Mutations in a minibinder against bacterial gluconokinase

The target was bacterial gluconokinase: MTSEPVLLPPVVVMGVSGSGKSTVGTALAAALGVDFIDADDLHPAANKAKMAAGIPLTDTDRQPWLVLVGDALHAQPGRGPVIACSALKRVYRDTLRSSAPDAVFLELEAGKAELRARMEHRPEHFMPAALLDSQLETLQPLEADERGVVLDTSAPFAEVLTHAVAWLRASV

The starting binder was: MTIAEYLRIFLSASPERRREIMSFMGEPLEELVDIFLEAVENGAKEKAILKFFEKVLEVNPEGARGVKAALEQQ

Folding the sequences together gives this model.
């Protein structure tokens, strides 16, 4: 058997703020030998200013950002990357797939009370309850026709990560 | 000593020594440890490995104390 690398699709780790996208995404990218990108780092400066002020982004604000995320997903065919991106609406995920048709989505799911508790224990990541409620209202969970899996983050981190790795290896 | 300093000592060890050190995390975490060690061997970026290492240690604080003690003896 030659040592040709296994072709890995682009992977989007999705979910609301505080769901663990960066933690799971970073570990997953390391395990798979691919790059990790936090989609929030790709926002234009105007969006970052709104986010810092606690002002919700509009879909008009998101459109140039989704283009940049799609470009990043497409940049390394066969080599991931893993991108942490909220991707809360189906139409956002459809936009990403238009650039990266093979993208798969890992949805991090946790209860509202659990999310609030996590944010209160990490003051540097504090998010007002109204913003969390807004994200939960916006969230359109993965649909049956979308390639991906839902990961229950109430489980221990070790189980969440091993589930994600196993699912991806079975889907390649 | 910081987690970053522990990781630098860990990365200087042989693959065989790394597995010995991580055995302090215990048998129930063997699969997680295997995934972590594979990431190290595949040359994952140091920032990503640092976050992963910190998270692994958080899963079992008692095992993490053993890992840290072993690294302090280097």
């Amino acid at each position: 058997m030659t040592s040709e690398p296994v072709l890995l699709p682009p992977v989007v780790v999705m979910g609301v703020s505080g769901s663990g996208k960066s933690t799971v995404g970073t570990a997953l990218a390391a395990a798979l030998g691919v790059d990790f990108i936090d989609a929030d780092d790709l926002h234009p400066a105007a969006n970052k200013a709104k986010m810092a002020a606690g002002i919700p982004l509009t879909d008009t604000d998101r459109q140039p950002w989704l283009v940049l995320v799609g470009d990043a997903l497409h940049a390394q065919p066969g080599r991931g990357p893993v991108i942490a991106c909220s991707a809360l609406k189906r139409v956002y995920r459809d936009t990403l797939r238009s650039s990266a048709p093979d993208a798969v989505f890992l949805e991090l799911e946790a209860g509202k009370a659990e999310l609030r508790a996590r944010m209160e224990h990490r003051p540097e990541h504090f998010m007002p309850a109204a913003l969390l409620d807004s994200q939960l209202e916006t969230l359109q969970p993965l649909e049956a026709d979308e390639r991906g899996v839902v990961l229950d983050t109430s489980a221990p981190f070790a189980e969440v990560l091993t589930h994600a790795v196993a699912w991806l290896r079975a889907s390649v | 000593m910081t987690i970053a300093e522990y990781l630098r000592i860990f990365l200087s060890a042989s693959p065989e020594r790394r597995r010995e050190i991580m055995s302090f995390m215990g048998e129930p975490l063997e699969e997680l440890v295997d995934i972590f060690l594979e990431a190290v061997e595949n040359g994952a970026k140091e920032k990503a490995i640092l976050k992963f290492f910190e998270k692994v240690l958080e899963v079992n604080p008692e095992g993490a104390r053993g890992v840290k003690a072993a690294l302090e003896q280097q």

All structures and outcomes described here were computed, and none was confirmed by experiment.

The A39F mutant, altered in binder helix 3, was predicted to bind far less strongly than its parent, the starting design. Ala39 had rested against target Ala30, whereas the mutant could not be placed reliably on the target. A site that accepted a methyl group probably lacked room for a phenyl ring.

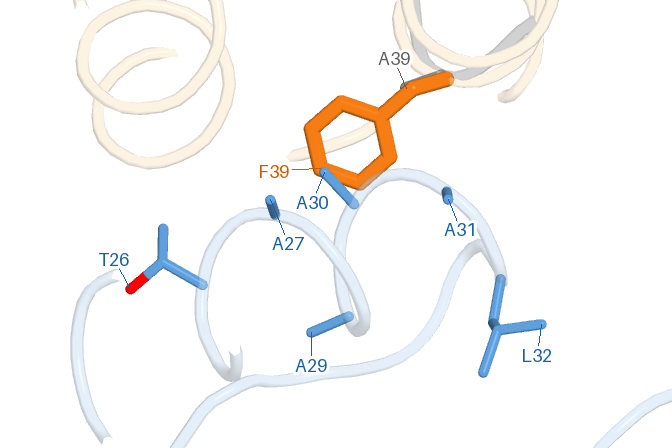
A39F is laid onto the parent's pose near target Thr26, Ala27, Ala30 and Ala31, with the old side chain gray, the new one orange and target residues blue. The close-ups each come from a single predicted structure, whose polar contacts are dashed; the text follows the consensus of the predictions, so the two can differ.

The binder with A44Q, in the loop before helix 4, underperformed the parent in the prediction. Ala44 had also touched target Ala30, and glutamine left the binding arrangement uncertain. This side of Ala30 may likewise have required a small partner, and alanine stayed.

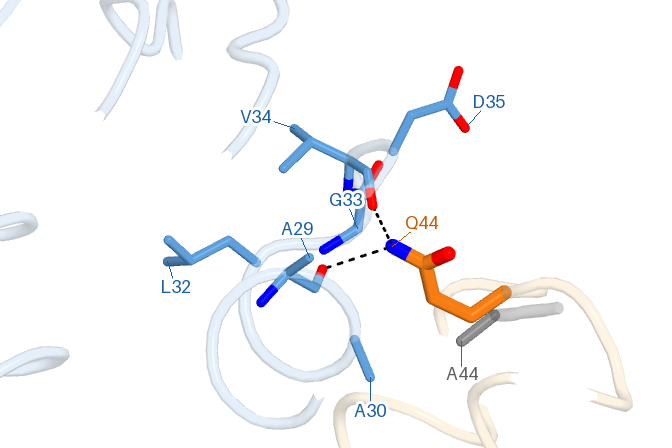
A44Q is shown with target Ala29, Ala30, Val34 and Asp35.

With E31R in helix 3, the modelled association seemed to hold. Glu31 had lain against target Thr162, which arginine only grazed. Tolerance of a charge reversal suggested that the sign of the charge mattered little here, but the mutation was not carried forward.

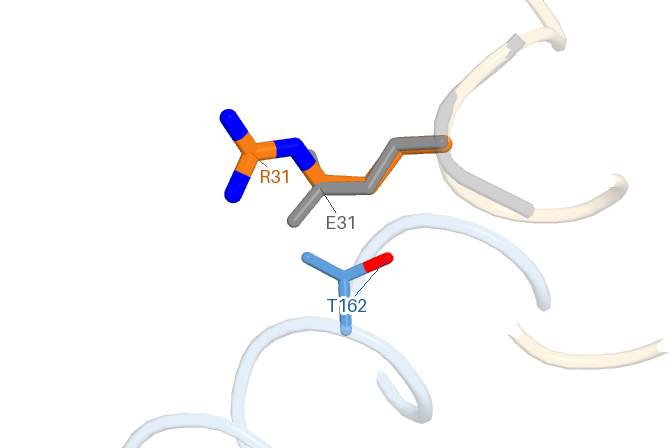
E31R is shown beside target Thr162.

With K55I in helix 4, the binder was predicted to grip the target worse than the parent did. Lys55 had packed against target Thr23 and Phe157, while the mutant gave no dependable complex. Lysine offers a long, flexible hydrocarbon stem, whose reach the shorter, branched isoleucine perhaps could not reproduce.

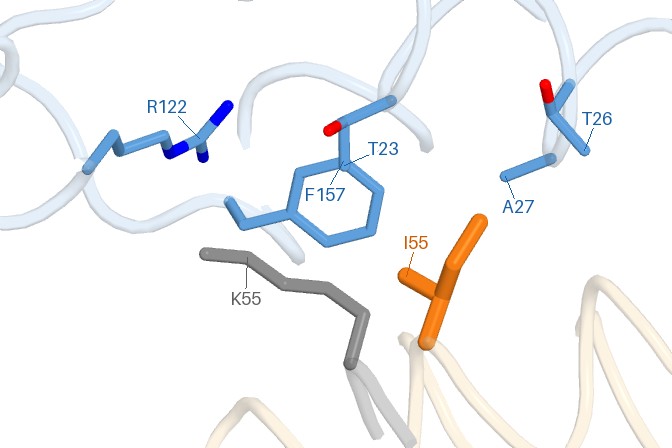
K55I is shown with target Thr23, Arg122 and Phe157.

Computed engagement of the target by the I35N mutant waned. In helix 3 of the parent, Ile35 met target Thr162; with asparagine, the binder's position was unclear. Replacing hydrocarbon with an amide, which is costly to remove from water, plausibly spoiled nonpolar packing.

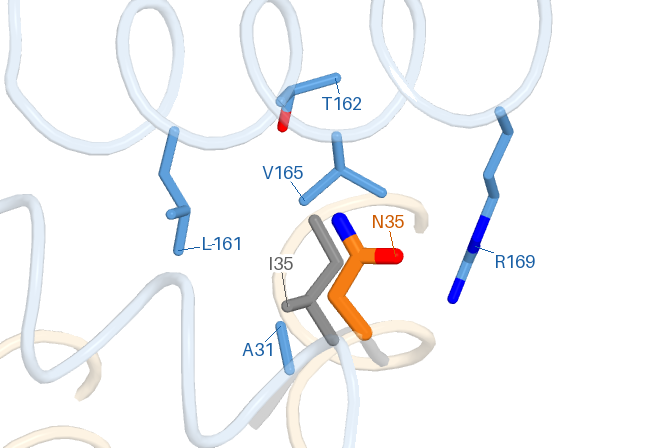
I35N is shown with target Ala31, Leu161, Thr162 and Val165.

Once F52Y was introduced into helix 4, the predicted interaction weakened greatly. Phe52 had nestled among target Ala27, Phe157 and Leu161, and no trustworthy arrangement emerged for tyrosine. The two residues differ only by a hydroxyl, which presumably found neither space nor a hydrogen-bond partner in these nonpolar surroundings.

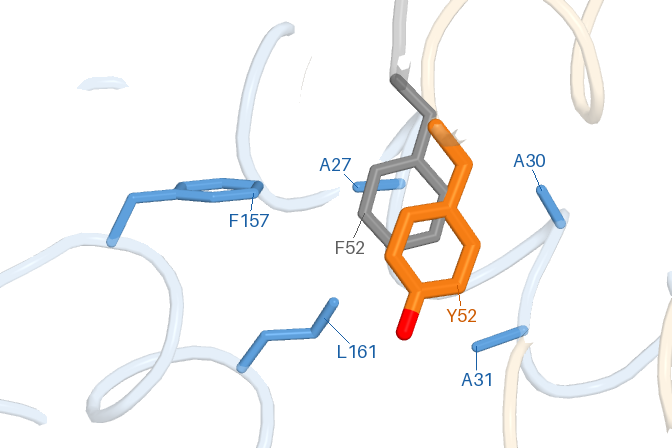
F52Y is shown among target Ala27, Phe157 and Leu161.

The K55E mutant was computed to bind less strongly than the parent, still the starting design. The contacts of Lys55 with target Thr23 and Phe157 gave way to an ill-defined complex. Since isoleucine had also been unfavorable, the likely cause was loss of lysine's length, its positive charge, or both.

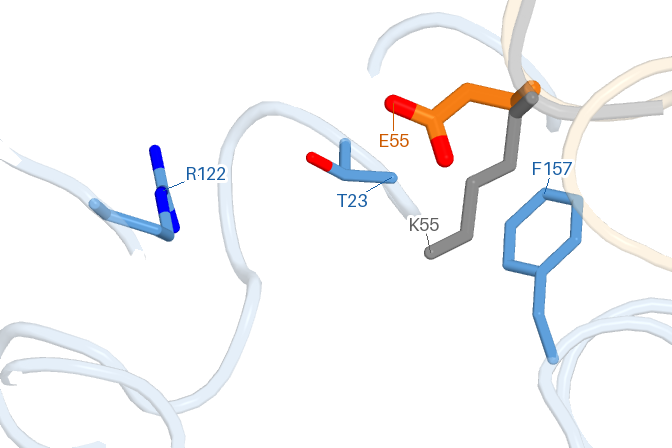
K55E is shown with target Thr23, Arg122 and Phe157.

The binder with A48N in helix 4 was predicted to outbind the parent. Ala48 had scarcely reached target Thr26 and Ala30, whereas asparagine settled against Ala30. The larger side chain apparently filled a gap, with no hydrogen bond evident to explain the gain. This mutant became the parent.

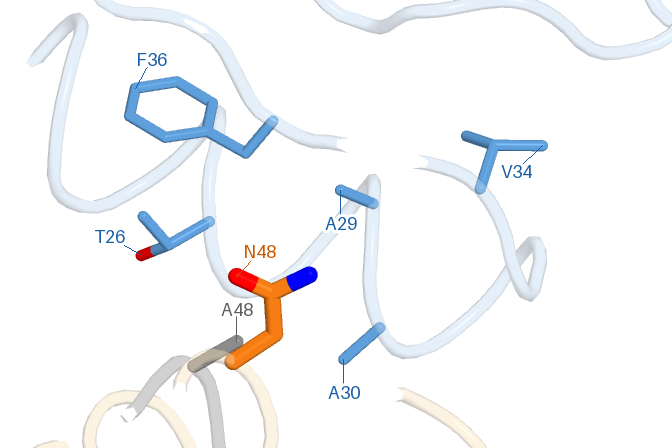
A48N is shown with target Thr26, Ala30 and Phe36.

With I35S, the modelled association seemed to deteriorate sharply relative to the new parent. Ile35 had leaned on target Thr162, but the serine mutant had no well-defined placement. Serine is both small and polar, so the result agreed with I35N in suggesting a need for hydrophobic bulk.

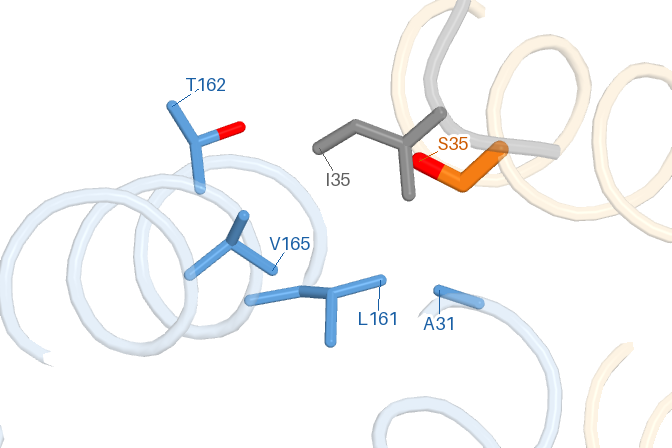
I35S is shown with target Ala31, Leu161, Thr162 and Val165.

With I35L, the binder was expected to grip the target about as well as the parent. Leucine kept the contact with target Thr162 and added Leu161 and Val165. The wider contact brought no clear benefit, implying that either aliphatic shape sufficed, and Ile35 was retained.

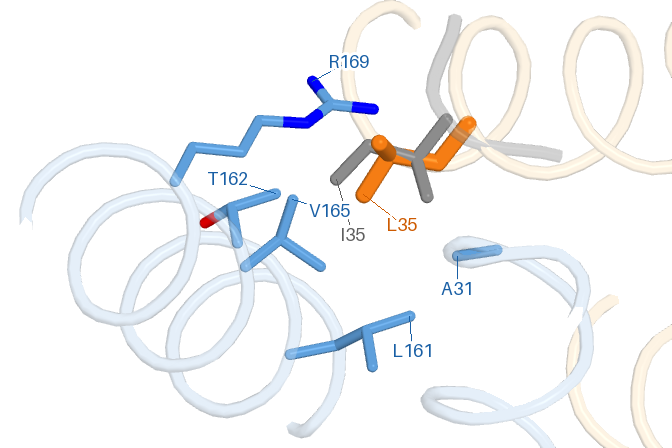
I35L is shown with target Leu161, Thr162 and Val165.

Predicted engagement by the E31F mutant fell steeply. Glu31 had bordered target Thr162, and with phenylalanine the complex could not be modelled with confidence. The contacts did not explain so large a loss, although the tolerance of arginine hinted that this position preferred a flexible, hydrophilic side chain to an aromatic ring.

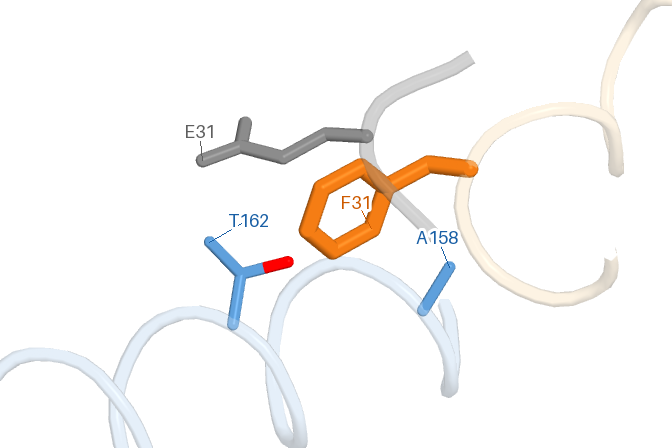
E31F is shown beside target Ala158 and Thr162.

Once K51V was introduced into helix 4, the computed interaction strengthened. In the parent, Lys51 formed a hydrogen bond with target Ser22 and touched Thr26. Valine gave up that bond and packed against both Thr23 and Thr26. Elsewhere, binder Ile35 gained contact with target Ala31, and binder Asn48 with target Thr26. A compact nonpolar group may have suited the threonine methyls and let the helices sit closer, outweighing the lost bond. K51V joined A48N in the parent.

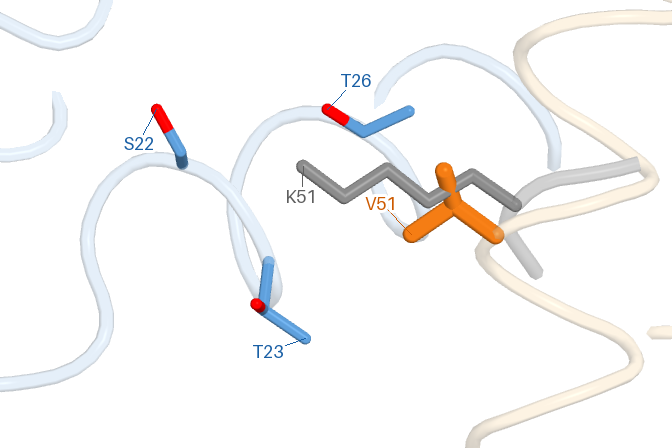
K51V is shown with target Ser22, Thr23 and Thr26.

The V59S mutant, altered further along helix 4, was predicted to bind more strongly than that parent. Val59 had pressed on target Phe157, whereas serine merely brushed Phe157 and Ala158. Binder Leu32 now reached Phe157, so shrinking one side chain may have allowed another to fit the ring better. V59S was carried forward.

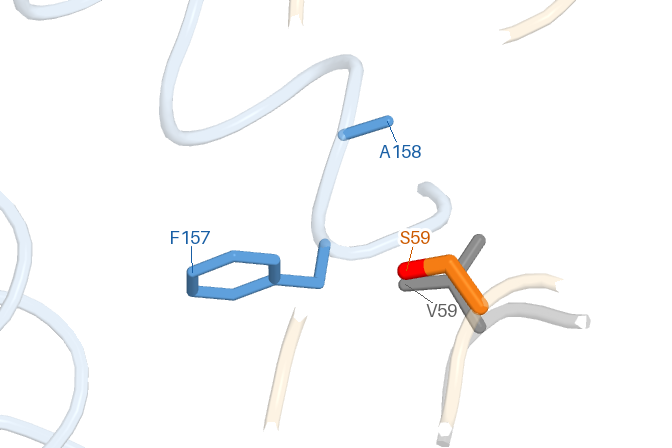
V59S is shown beside target Phe157 and Ala158.

The binder with S23A in helix 2 matched the updated parent in the prediction. Neither serine nor alanine made lasting contact with the target, which probably explained why the hydroxyl was dispensable. The parent kept Ser23.

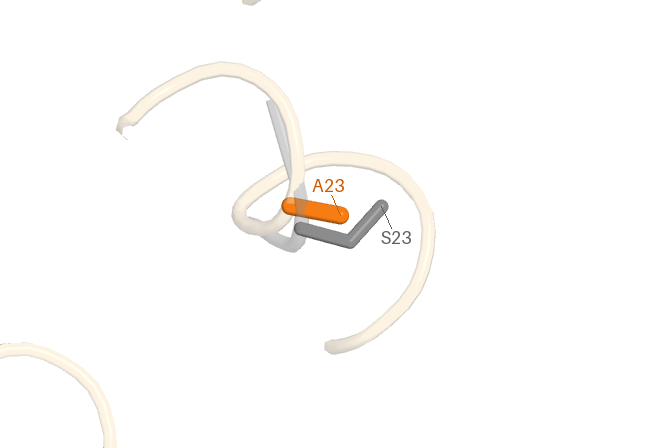
S23A is shown with no target residue near enough to be drawn.

With E38D in helix 3, the computed association seemed to hold. Glu38 had formed a salt bridge with target Arg169, while the shorter aspartate made no persistent contact. The bridge apparently contributed little, as is common for ion pairs that compete with water. The mutation was not adopted.

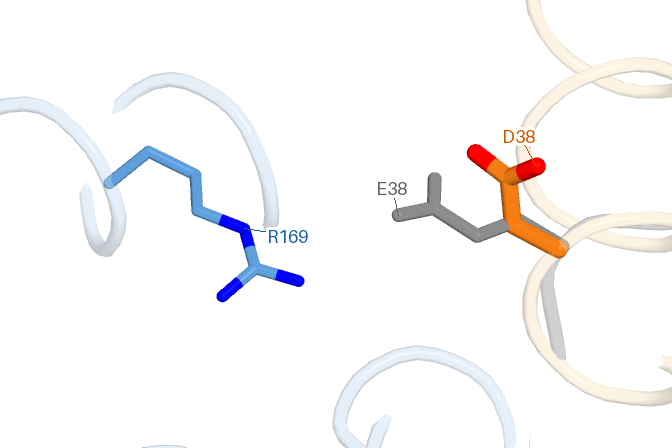
E38D is shown near target Arg169.

With N48V, the binder was predicted to grip the target far worse than the parent. Valine touched target Thr26 and Ala30 just as asparagine had, so the local contacts did not account for the drop. Binder Leu32, however, lost target Phe157. Valine branches close to the backbone, unlike alanine or asparagine, and may have shifted the seating of helix 4. Asn48 stayed.

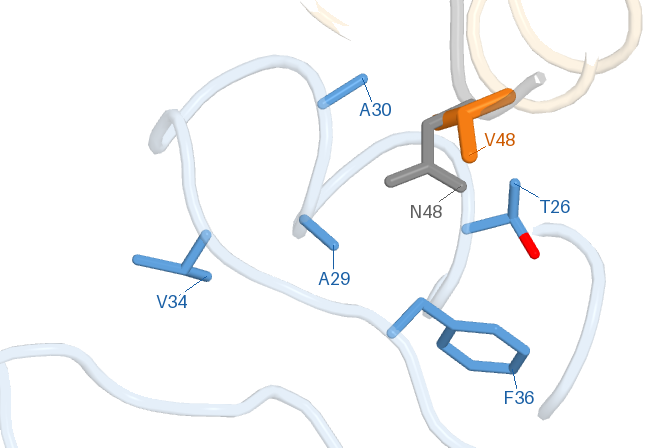
N48V is shown with target Thr26, Ala30 and Phe36.

Once L32H was introduced into helix 3, the modelled interaction weakened severely. Binder Leu32 had covered target Phe157, Ala158 and Leu161, of which histidine kept only Ala158. Binder Ile35 also parted from target Thr162, and binder Phe52 from target Ala30. The polar ring seemed to fit this hydrophobic patch poorly and to loosen the packing around it, and the parent was left unchanged.

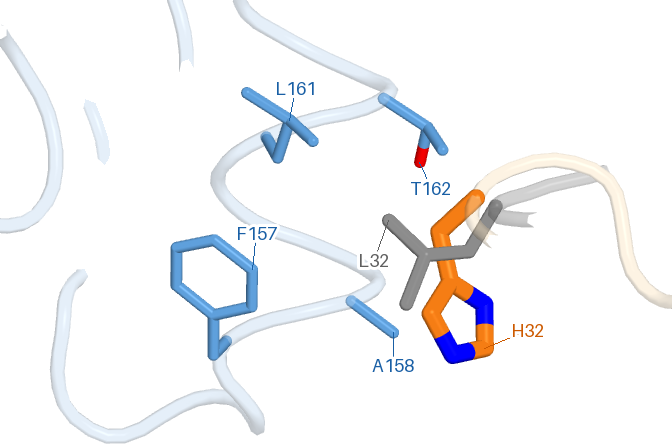
L32H is shown with target Phe157, Ala158, Leu161 and Thr162.

The best design of the series carried A48N, K51V and V59S. It had a confidently modelled interface and was predicted to bind far better than the starting binder.

Its sequence was: MTIAEYLRIFLSASPERRREIMSFMGEPLEELVDIFLEAVENGAKEKNILVFFEKVLESNPEGARGVKAALEQQ

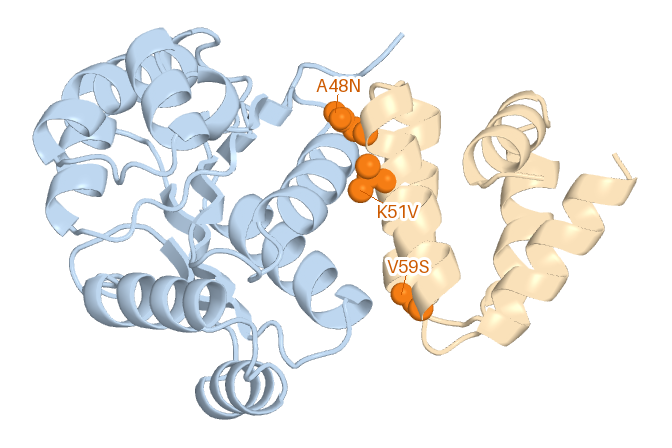
The final complex is shown with the target pale blue, the binder pale orange and the side chains changed by A48N, K51V and V59S as orange spheres.

Against this target, the predictions favored a largely nonpolar face on binder helices 3 and 4, fitted to the target helices bearing Ala30 and Phe157. Binder Phe52, Leu32 and an aliphatic residue at 35, either isoleucine or leucine, formed its core. Around them, the preferred residues were small alanines at 39 and 44, asparagine at 48, compact valine at 51, long, positive lysine at 55 and small serine at 59. Position 31 accepted either charge, and the salt bridge from binder Glu38 to target Arg169 appeared optional. The predictions disfavored polar groups at 32, 35 and 52, bulk at 39 and 44, phenylalanine at 31, valine at 48, and isoleucine or glutamate at 55.